# A nanobody against a RelE/StbE toxin

The surface covered by this nanobody combined the target's N-terminal segment, the end of a helix with the loop after it, and a nearby strand and turn. The target is a bacterial mRNA interferase toxin of the RelE/StbE family, from a type II toxin-antitoxin system. All structures and outcomes here were computed, and none was measured in an assay.

Target sequence: MSYQYKPTKKFWAQFRALPAAQQASTRAKLRIFKVDPFDQRLRTHKIHHLSAIFKRTVHAVVIEGDLRAAFFIEGDTVVSFAIGTHDIYKR

Starting nanobody: QVQLVESGGGLVQAGGSLRLSCAASGITFSIYNMAWYRQDPGKQRALVARIFPSGATIYDDSVKGRFTISRDNAKNTVHLQMNSLKPEDTAVYYCNAGSLFLGVQYWGQGTQVTVSS

Folding the sequences together gives this model.
């Protein structure tokens, strides 16, 4: 299998800690995300300081309000590694 | 019936250019991620470039600045413009169409690119 989505254990733990309504919103955005992580409805943008730290391009997807999911793409693997409010921008 | 048909490969001198084309049929092209992979003898296929439905692209570091992937949703085609070719670019190049949402991917049969020094 070449092209794949591999969210981290940390991402899933953070997702499960969200209120049910935010989990539902995240699932709705993941359907769009799996078609295209750069779909305009996701308002995907680069997180410059995390990109510098990880030495690769790190993006955020807007779920709703202040809720964001962070991801990167490495070759043919799409990796979501964090979900939360402003805390996803912190180390 | 899904078909991906590559063309544009061949023999070229180092420093030269080639344009690979892939014509897709049997899919709703506009919702697929399109990509070019390469395969060296005895190795697994490796991503060269990918283009998303939005037009966003990713490139392998070794081809950044030299290769450009593009798509034409009206013609159901994807292209790889290969400039400043090096002998190390010699490989079989495969067109790939994929969707994580649909859980599918498809491969072309490949086109040989040979770069002579």
């Amino acid at each position: 299998m070449s092209y794949q989505y591999k969210p981290t254990k940390k991402f899933w733990a953070q997702f499960r800690a969200l209120p049910a309504a935010q989990q539902a919103s995240t699932r709705a955005k993941l359907r769009i995300f799996k078609v295209d992580p750069f779909d305009q409805r996701l308002r995907t943008h680069k997180i410059h300081h995390l990109s510098a730290i990880f030495k690769r391009t790190v993006h955020a997807v807007v779920i709703e309000g202040d809720l964001r999911a962070a991801f990167f793409i490495e070759g043919d693997t799409v990796v979501s590694f964090a979900i939360g409010t402003h805390d996803i921008y912190k180390r | 019936q899904v078909q991906l048909v590559e063309s544009g490969g061949g023999l070229v001198q180092a420093g030269g250019s080639l344009r690979l084309s892939c014509a897709a049929s049997g899919i709703t092209f506009s919702i697929y991620n399109m990509a070019w992979y390469r395969q060296d003898p005895g190795k697994q296929r490796a991503l060269v470039a990918r283009i998303f439905p939005s037009g966003a692209t990713i490139y392998d570091d070794s081809v950044k600045g030299r290769f450009t992937i593009s798509r034409d949703n009206a013609k159901n085609t994807v292209h790889l413009q290969m400039n400043s070719l090096k002998p190390e670019d010699t490989a079989v190049y495969y067109c790939n169409a994929g969707s994580l949402f649909l859980g599918v991917q498809y491969w072309g049969q490949g086109t040989q690119v040979t770069v002579s020094s």

Numbering is sequential along each chain and follows no antibody scheme. Every swap was in the nanobody, and each mutant was built on the best design so far and compared with it.

## CDR2, CDR3 and the surface around target Tyr3

Phe52Asn/Leu100Glu came out far behind in the prediction. Phe52 in CDR2 had rested on target Asp36, Pro37, Phe38 and Ile73, and Leu100 in CDR3 on target Tyr3, Gln4, Tyr5 and Lys34. The mutant could not be placed reliably, perhaps because polar groups replaced hydrophobic ones in both loops.

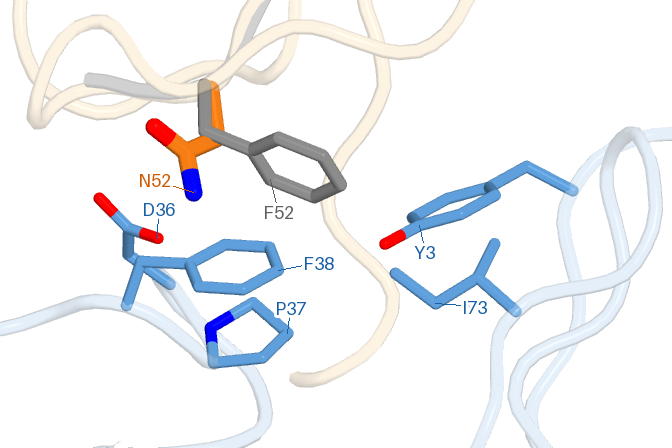
Phe52Asn overlaid on the earlier pose near target Tyr3, Pro37, Phe38 and Ile73, with the old side chain gray, the new one orange and target residues blue. Each close-up shows one of several predicted models, with close polar atoms joined by dashes; the text follows the consensus of the predictions, so the two can differ.

Ala56Gly/Gln105Arg was expected to hurt badly. Ala56 in CDR2 had touched target Phe38, while Gln105 in CDR3 only grazed target Ser2 and Tyr3. The new binding mode was uncertain, but glycine removes the contacting methyl group and may have loosened the loop.

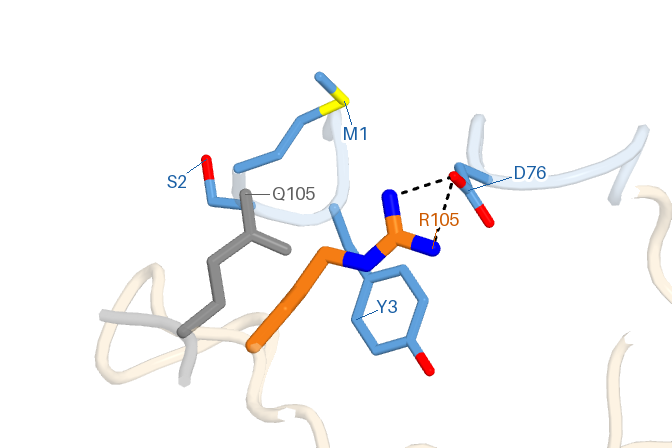
Gln105Arg beside target Met1, Ser2, Tyr3 and Asp76.

Arg50Trp/Ser54His underperformed heavily in silico. In CDR2, Arg50 had lain against target Tyr3, and Ser54 had hydrogen-bonded to target Asp36 while touching Phe38. No dependable pose emerged, and a histidine ring may not fit where the small hydroxyl did.

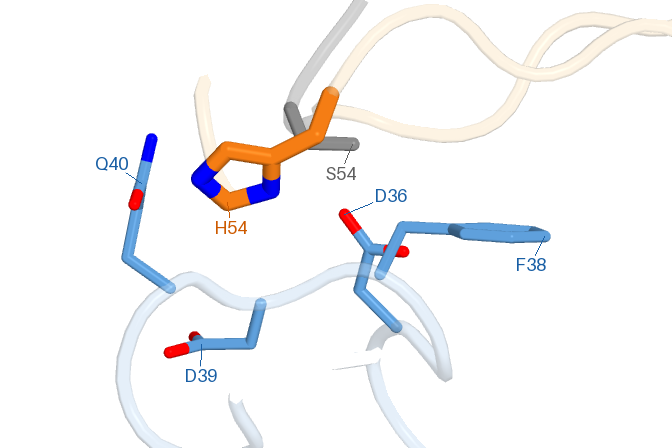
Ser54His near target Asp36, Phe38, Asp39 and Gln40.

Arg50Ser/Gln105Tyr also fell far behind in the prediction, with no trustworthy placement. Serine probably could not reach target Tyr3 as arginine had, though the bulky ring added near the target's N-terminus could also have contributed.

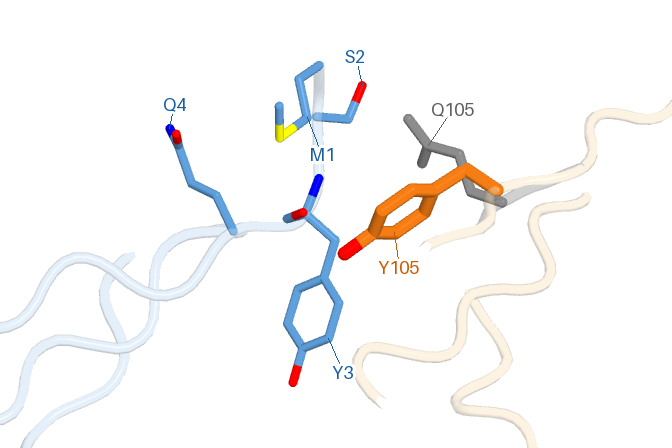
Gln105Tyr overlaid on the earlier pose near target Met1, Ser2, Tyr3 and Gln4.

Pro53Gly/Phe101Glu was expected to hurt severely. Pro53 in CDR2 had met target Asp36, and Phe101 in CDR3 had covered Arg31, Lys34 and Val35 on the target helix. The complex was left unresolved. Glutamate might seem suited to those basic residues, but their aliphatic stems may prefer a ring, and glycine also gave up proline's rigidity.

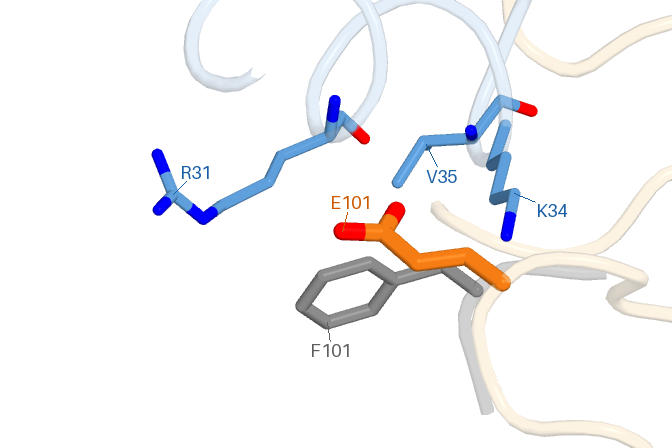
Phe101Glu overlaid on the earlier pose against target Arg31, Lys34 and Val35.

Phe52Trp/Gln105Val outperformed the starting design in silico. Trp52 kept phenylalanine's contacts with target Asp36, Pro37, Phe38 and Ile73, and also touched and hydrogen-bonded to Tyr3. Val105 merely brushed target Ser2. The larger indole, with its NH donor, was a plausible source of the gain, although the swaps were not separated. Both were carried forward.

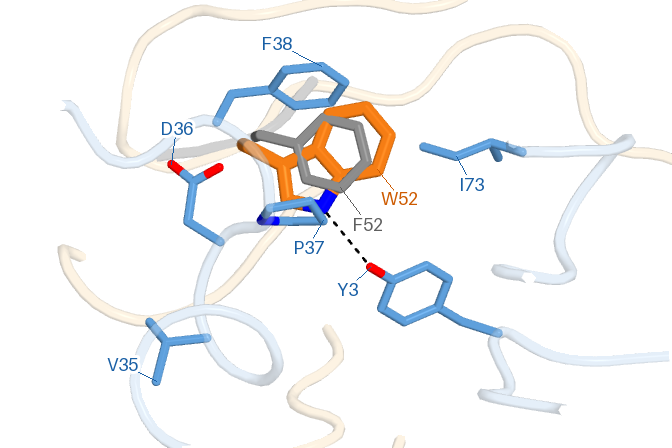
Phe52Trp among target Tyr3, Asp36, Pro37, Phe38 and Ile73.

## Target Lys34 and the Asp36 loop

Asn33Leu/Leu100Val came out well behind in the prediction, by a large margin. Leu33 in CDR1 touched target Tyr3 as asparagine had. Val100 lost target Tyr5 and the backbone hydrogen bond to Lys34 that Leu100 made in the best design so far, suggesting a poorer fit. Framework Leu47 also left target Gly75. A hydrogen bond from framework Tyr37 and a salt bridge from Arg50, both to target Asp76, did not compensate.

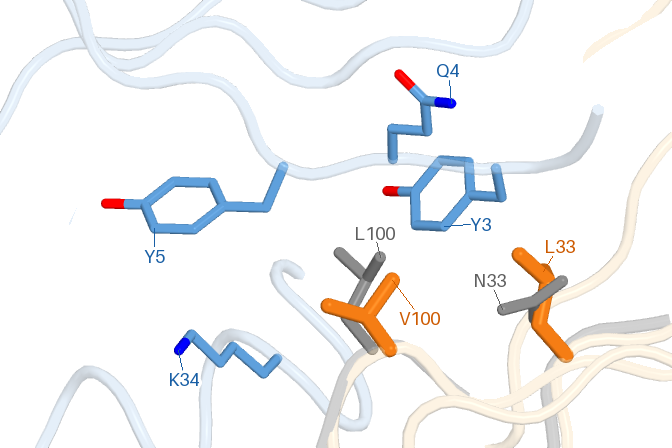
Leu100Val and Asn33Leu beside target Tyr3, Gln4, Tyr5 and Lys34.

Ala56Leu/Ser99Glu underperformed sharply in silico and gave no reliable pose. Ser99 in CDR3 had only skimmed target Lys34, and a potential charge partner for that lysine did not save the pair. With glycine also faring poorly at 56, alanine may have been the size that suited target Phe38.

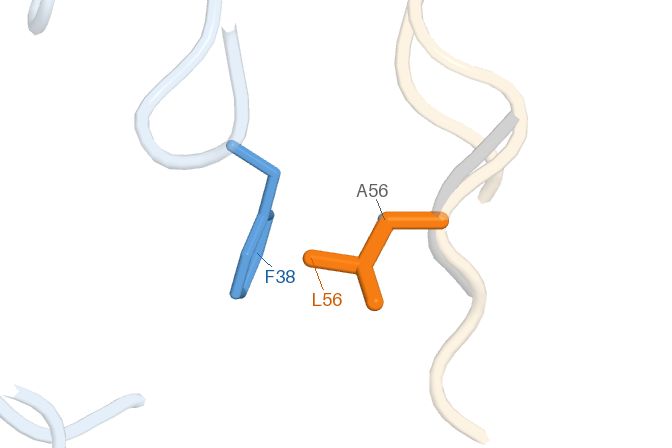
Ala56Leu overlaid on the earlier pose next to target Phe38.

Trp52Tyr/Ser99Gly was expected to hurt greatly, and its placement was uncertain. Tyrosine is aromatic and can donate a hydrogen bond, but its hydroxyl may not reach target Tyr3 as the indole NH did. Glycine could also have made CDR3 too flexible.

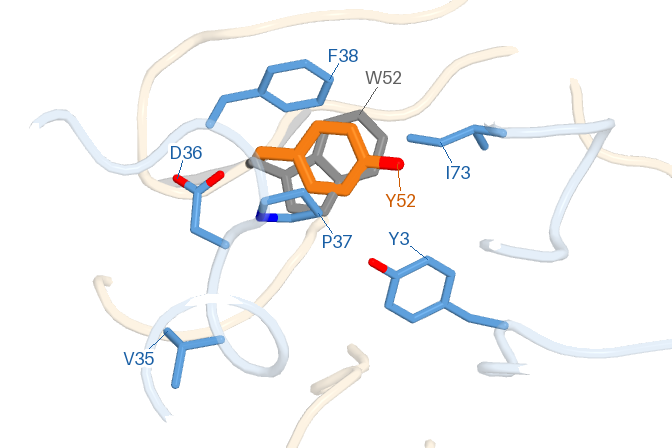
Trp52Tyr overlaid on the earlier pose among target Tyr3, Pro37, Phe38 and Ile73.

Ser54Lys/Ile58Tyr came out far behind in the prediction. Ile58 in CDR2 had lightly touched target Ile73 and Gly75, and no convincing pose showed where the larger tyrosine would go. Lysine complements target Asp36 in charge, but was probably too long to reproduce serine's close hydrogen bonding.

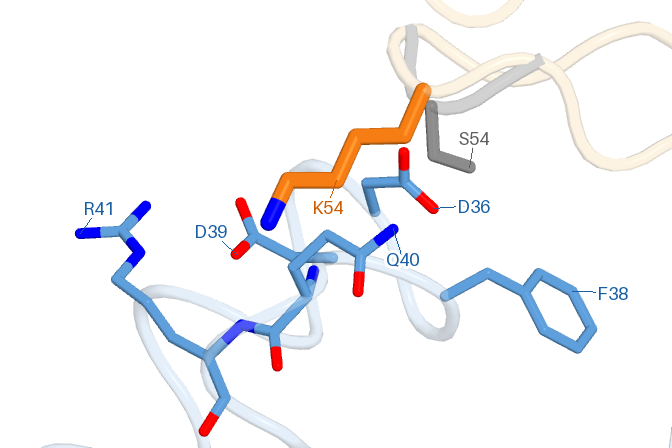
Ser54Lys overlaid on the earlier pose near target Asp36, Phe38 and Asp39.

Asn33Trp/Pro53Arg underperformed by a wide margin in silico, without a credible placement. Compact residues against target Tyr3 and Asp36 became very large ones, so crowding was a possible cause.

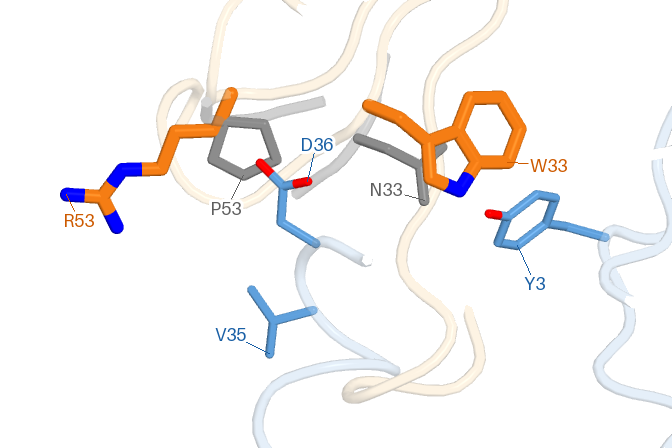
Pro53Arg and Asn33Trp near target Tyr3, Val35 and Asp36.

## The target's N-terminus and its neighbors

Trp52Phe/Val105Arg was expected to hurt a great deal. Phe52 retained target Asp36, Pro37, Phe38 and Ile73 but lost Tyr3, hydrogen bond included. Arg105 lay against target Met1 and Ser2 and hydrogen-bonded to the Met1 backbone, yet the mutant still lost ground. The missing link to Tyr3 may have mattered, as may a positive charge near the target's amino terminus.

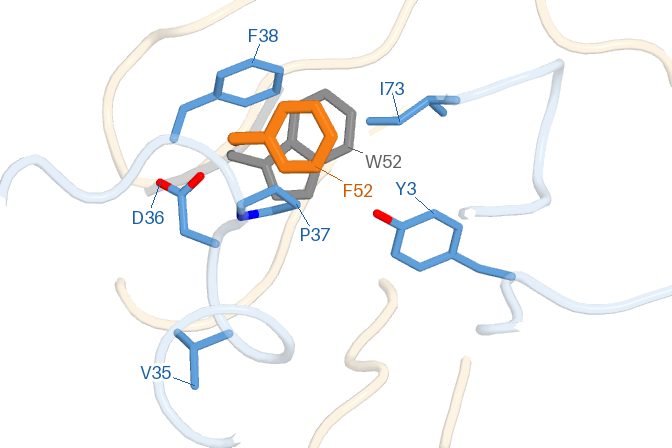
Trp52Phe among target Tyr3, Asp36, Pro37, Phe38 and Ile73.

Asn33His/Arg50Tyr came out behind in the prediction. His33 still touched target Tyr3. Tyr50 kept that contact too, hydrogen-bonded to the Tyr3 backbone and reached target Asp76, to which nanobody Tyr37 now hydrogen-bonded. These contacts did not explain the decline, though losing a positive charge near Asp76 may have contributed.

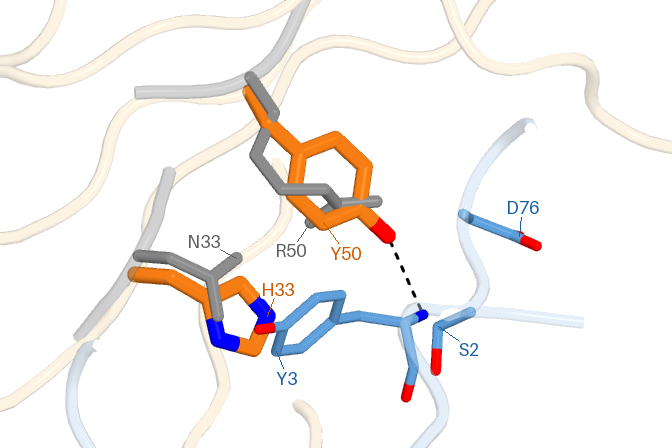
Arg50Tyr and Asn33His beside target Ser2, Tyr3 and Asp76.

Pro53Ile/Ser54Arg underperformed drastically in silico, and no pose could be trusted. Both original residues had met target Asp36. Losing proline's constraint and serine's hydroxyl together may have disrupted the turn presented to it.

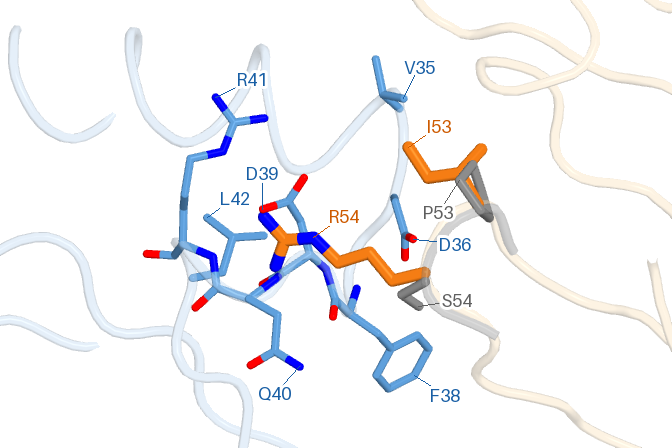
Ser54Arg and Pro53Ile overlaid on the earlier pose near target Val35, Asp36, Phe38 and Asp39.

Trp52Leu/Pro53Tyr was expected to hurt substantially, leaving the binding mode unresolved. Leucine lacks the indole's broad face and its donor for target Tyr3, while tyrosine may have been too bulky beside target Asp36.

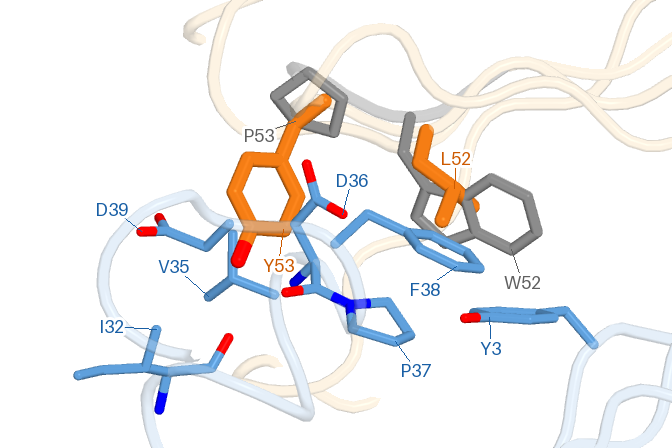
Trp52Leu and Pro53Tyr overlaid on the earlier pose near target Tyr3, Asp36, Pro37 and Phe38.

Ser54His/Leu100Ile came out a long way behind in the prediction, with no dependable placement. Histidine again displaced the serine bonded to target Asp36. Isoleucine, like valine, branches next to the backbone and may fit between target Tyr5 and Lys34 less well than leucine.

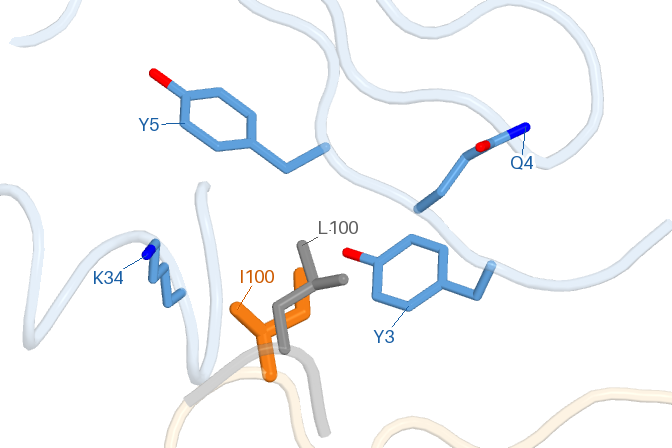
Leu100Ile overlaid on the earlier pose among target Tyr3, Gln4, Tyr5 and Lys34.

Arg50Trp/Leu100Tyr underperformed severely in silico. Trp50 touched target Ser2 and Asp76 as well as Tyr3, and nanobody Tyr37 hydrogen-bonded to Asp76. However, Tyr100 lost target Gln4 and the backbone bond to Lys34, and Trp52 lost its hydrogen bond to Tyr3. The added rings may have crowded that target tyrosine.

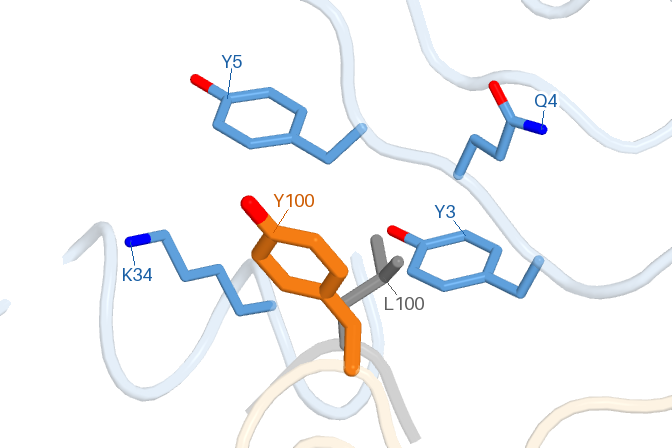
Leu100Tyr among target Tyr3, Gln4, Tyr5 and Lys34.

Ile31Met/Val105Glu came out ahead in the prediction. In CDR1, Met31 settled against target Val35, which isoleucine had only grazed. Glu105 contacted target Met1 and Ser2 and hydrogen-bonded to both the backbone and side chain of Ser2. Methionine's reach and glutamate's acceptor oxygens could each have helped. Nanobody Tyr37 also bonded to target Asp76, but it had done so in losing mutants too. Both swaps were kept.

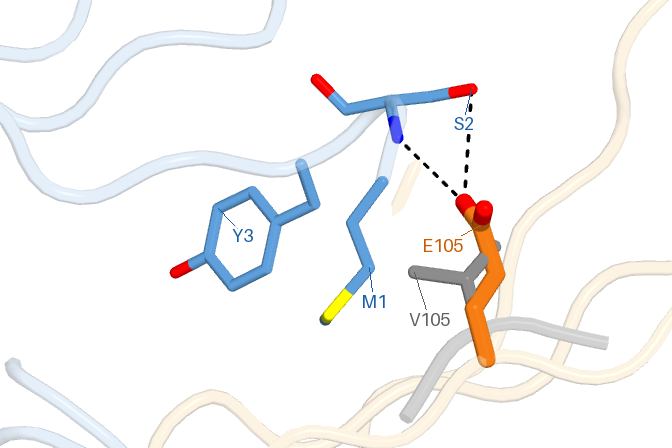
Val105Glu beside target Met1, Ser2 and Tyr3.

## The whole interface

The best design overall carried Ile31Met/Phe52Trp/Gln105Glu relative to the start. It far outperformed the starting nanobody in silico, and its interface was modelled with confidence.

Final nanobody: QVQLVESGGGLVQAGGSLRLSCAASGITFSMYNMAWYRQDPGKQRALVARIWPSGATIYDDSVKGRFTISRDNAKNTVHLQMNSLKPEDTAVYYCNAGSLFLGVEYWGQGTQVTVSS

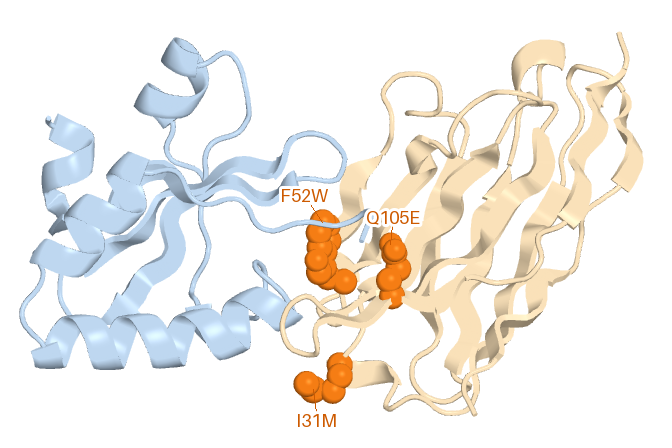
The final complex, with the target pale blue, the nanobody pale orange and side chains that differ from the start as orange spheres.

Because swaps came in pairs, the preferences at single positions remain inferences. The predictions favored a hydrophobic center with well-placed polar groups around it. Tryptophan at nanobody position 52 linked target Tyr3 to Pro37, Phe38 and Ile73. Leucine at 100 spanned Tyr3 to Lys34, and phenylalanine at 101 covered the target helix, with both making backbone hydrogen bonds to Lys34.

Against target Asp36 and Phe38, the predictions favored compact residues: rigid Pro53, hydrogen-bonding Ser54 and small Ala56. Beside target Tyr3 they favored Asn33 and Arg50, the latter forming a salt bridge with Asp76 in the final model. The edges accepted a flexible hydrophobic residue at 31 for target Val35 and an acidic one at 105 for target Ser2.

The predictions argued against bulk at 53, 54 and 56, glycine in the contacting loops, extra rings crowding target Tyr3, and replacing Leu100 or Phe101. Long basic residues aimed at target Asp36 also fared poorly, so fit appeared to matter more there than opposite charge.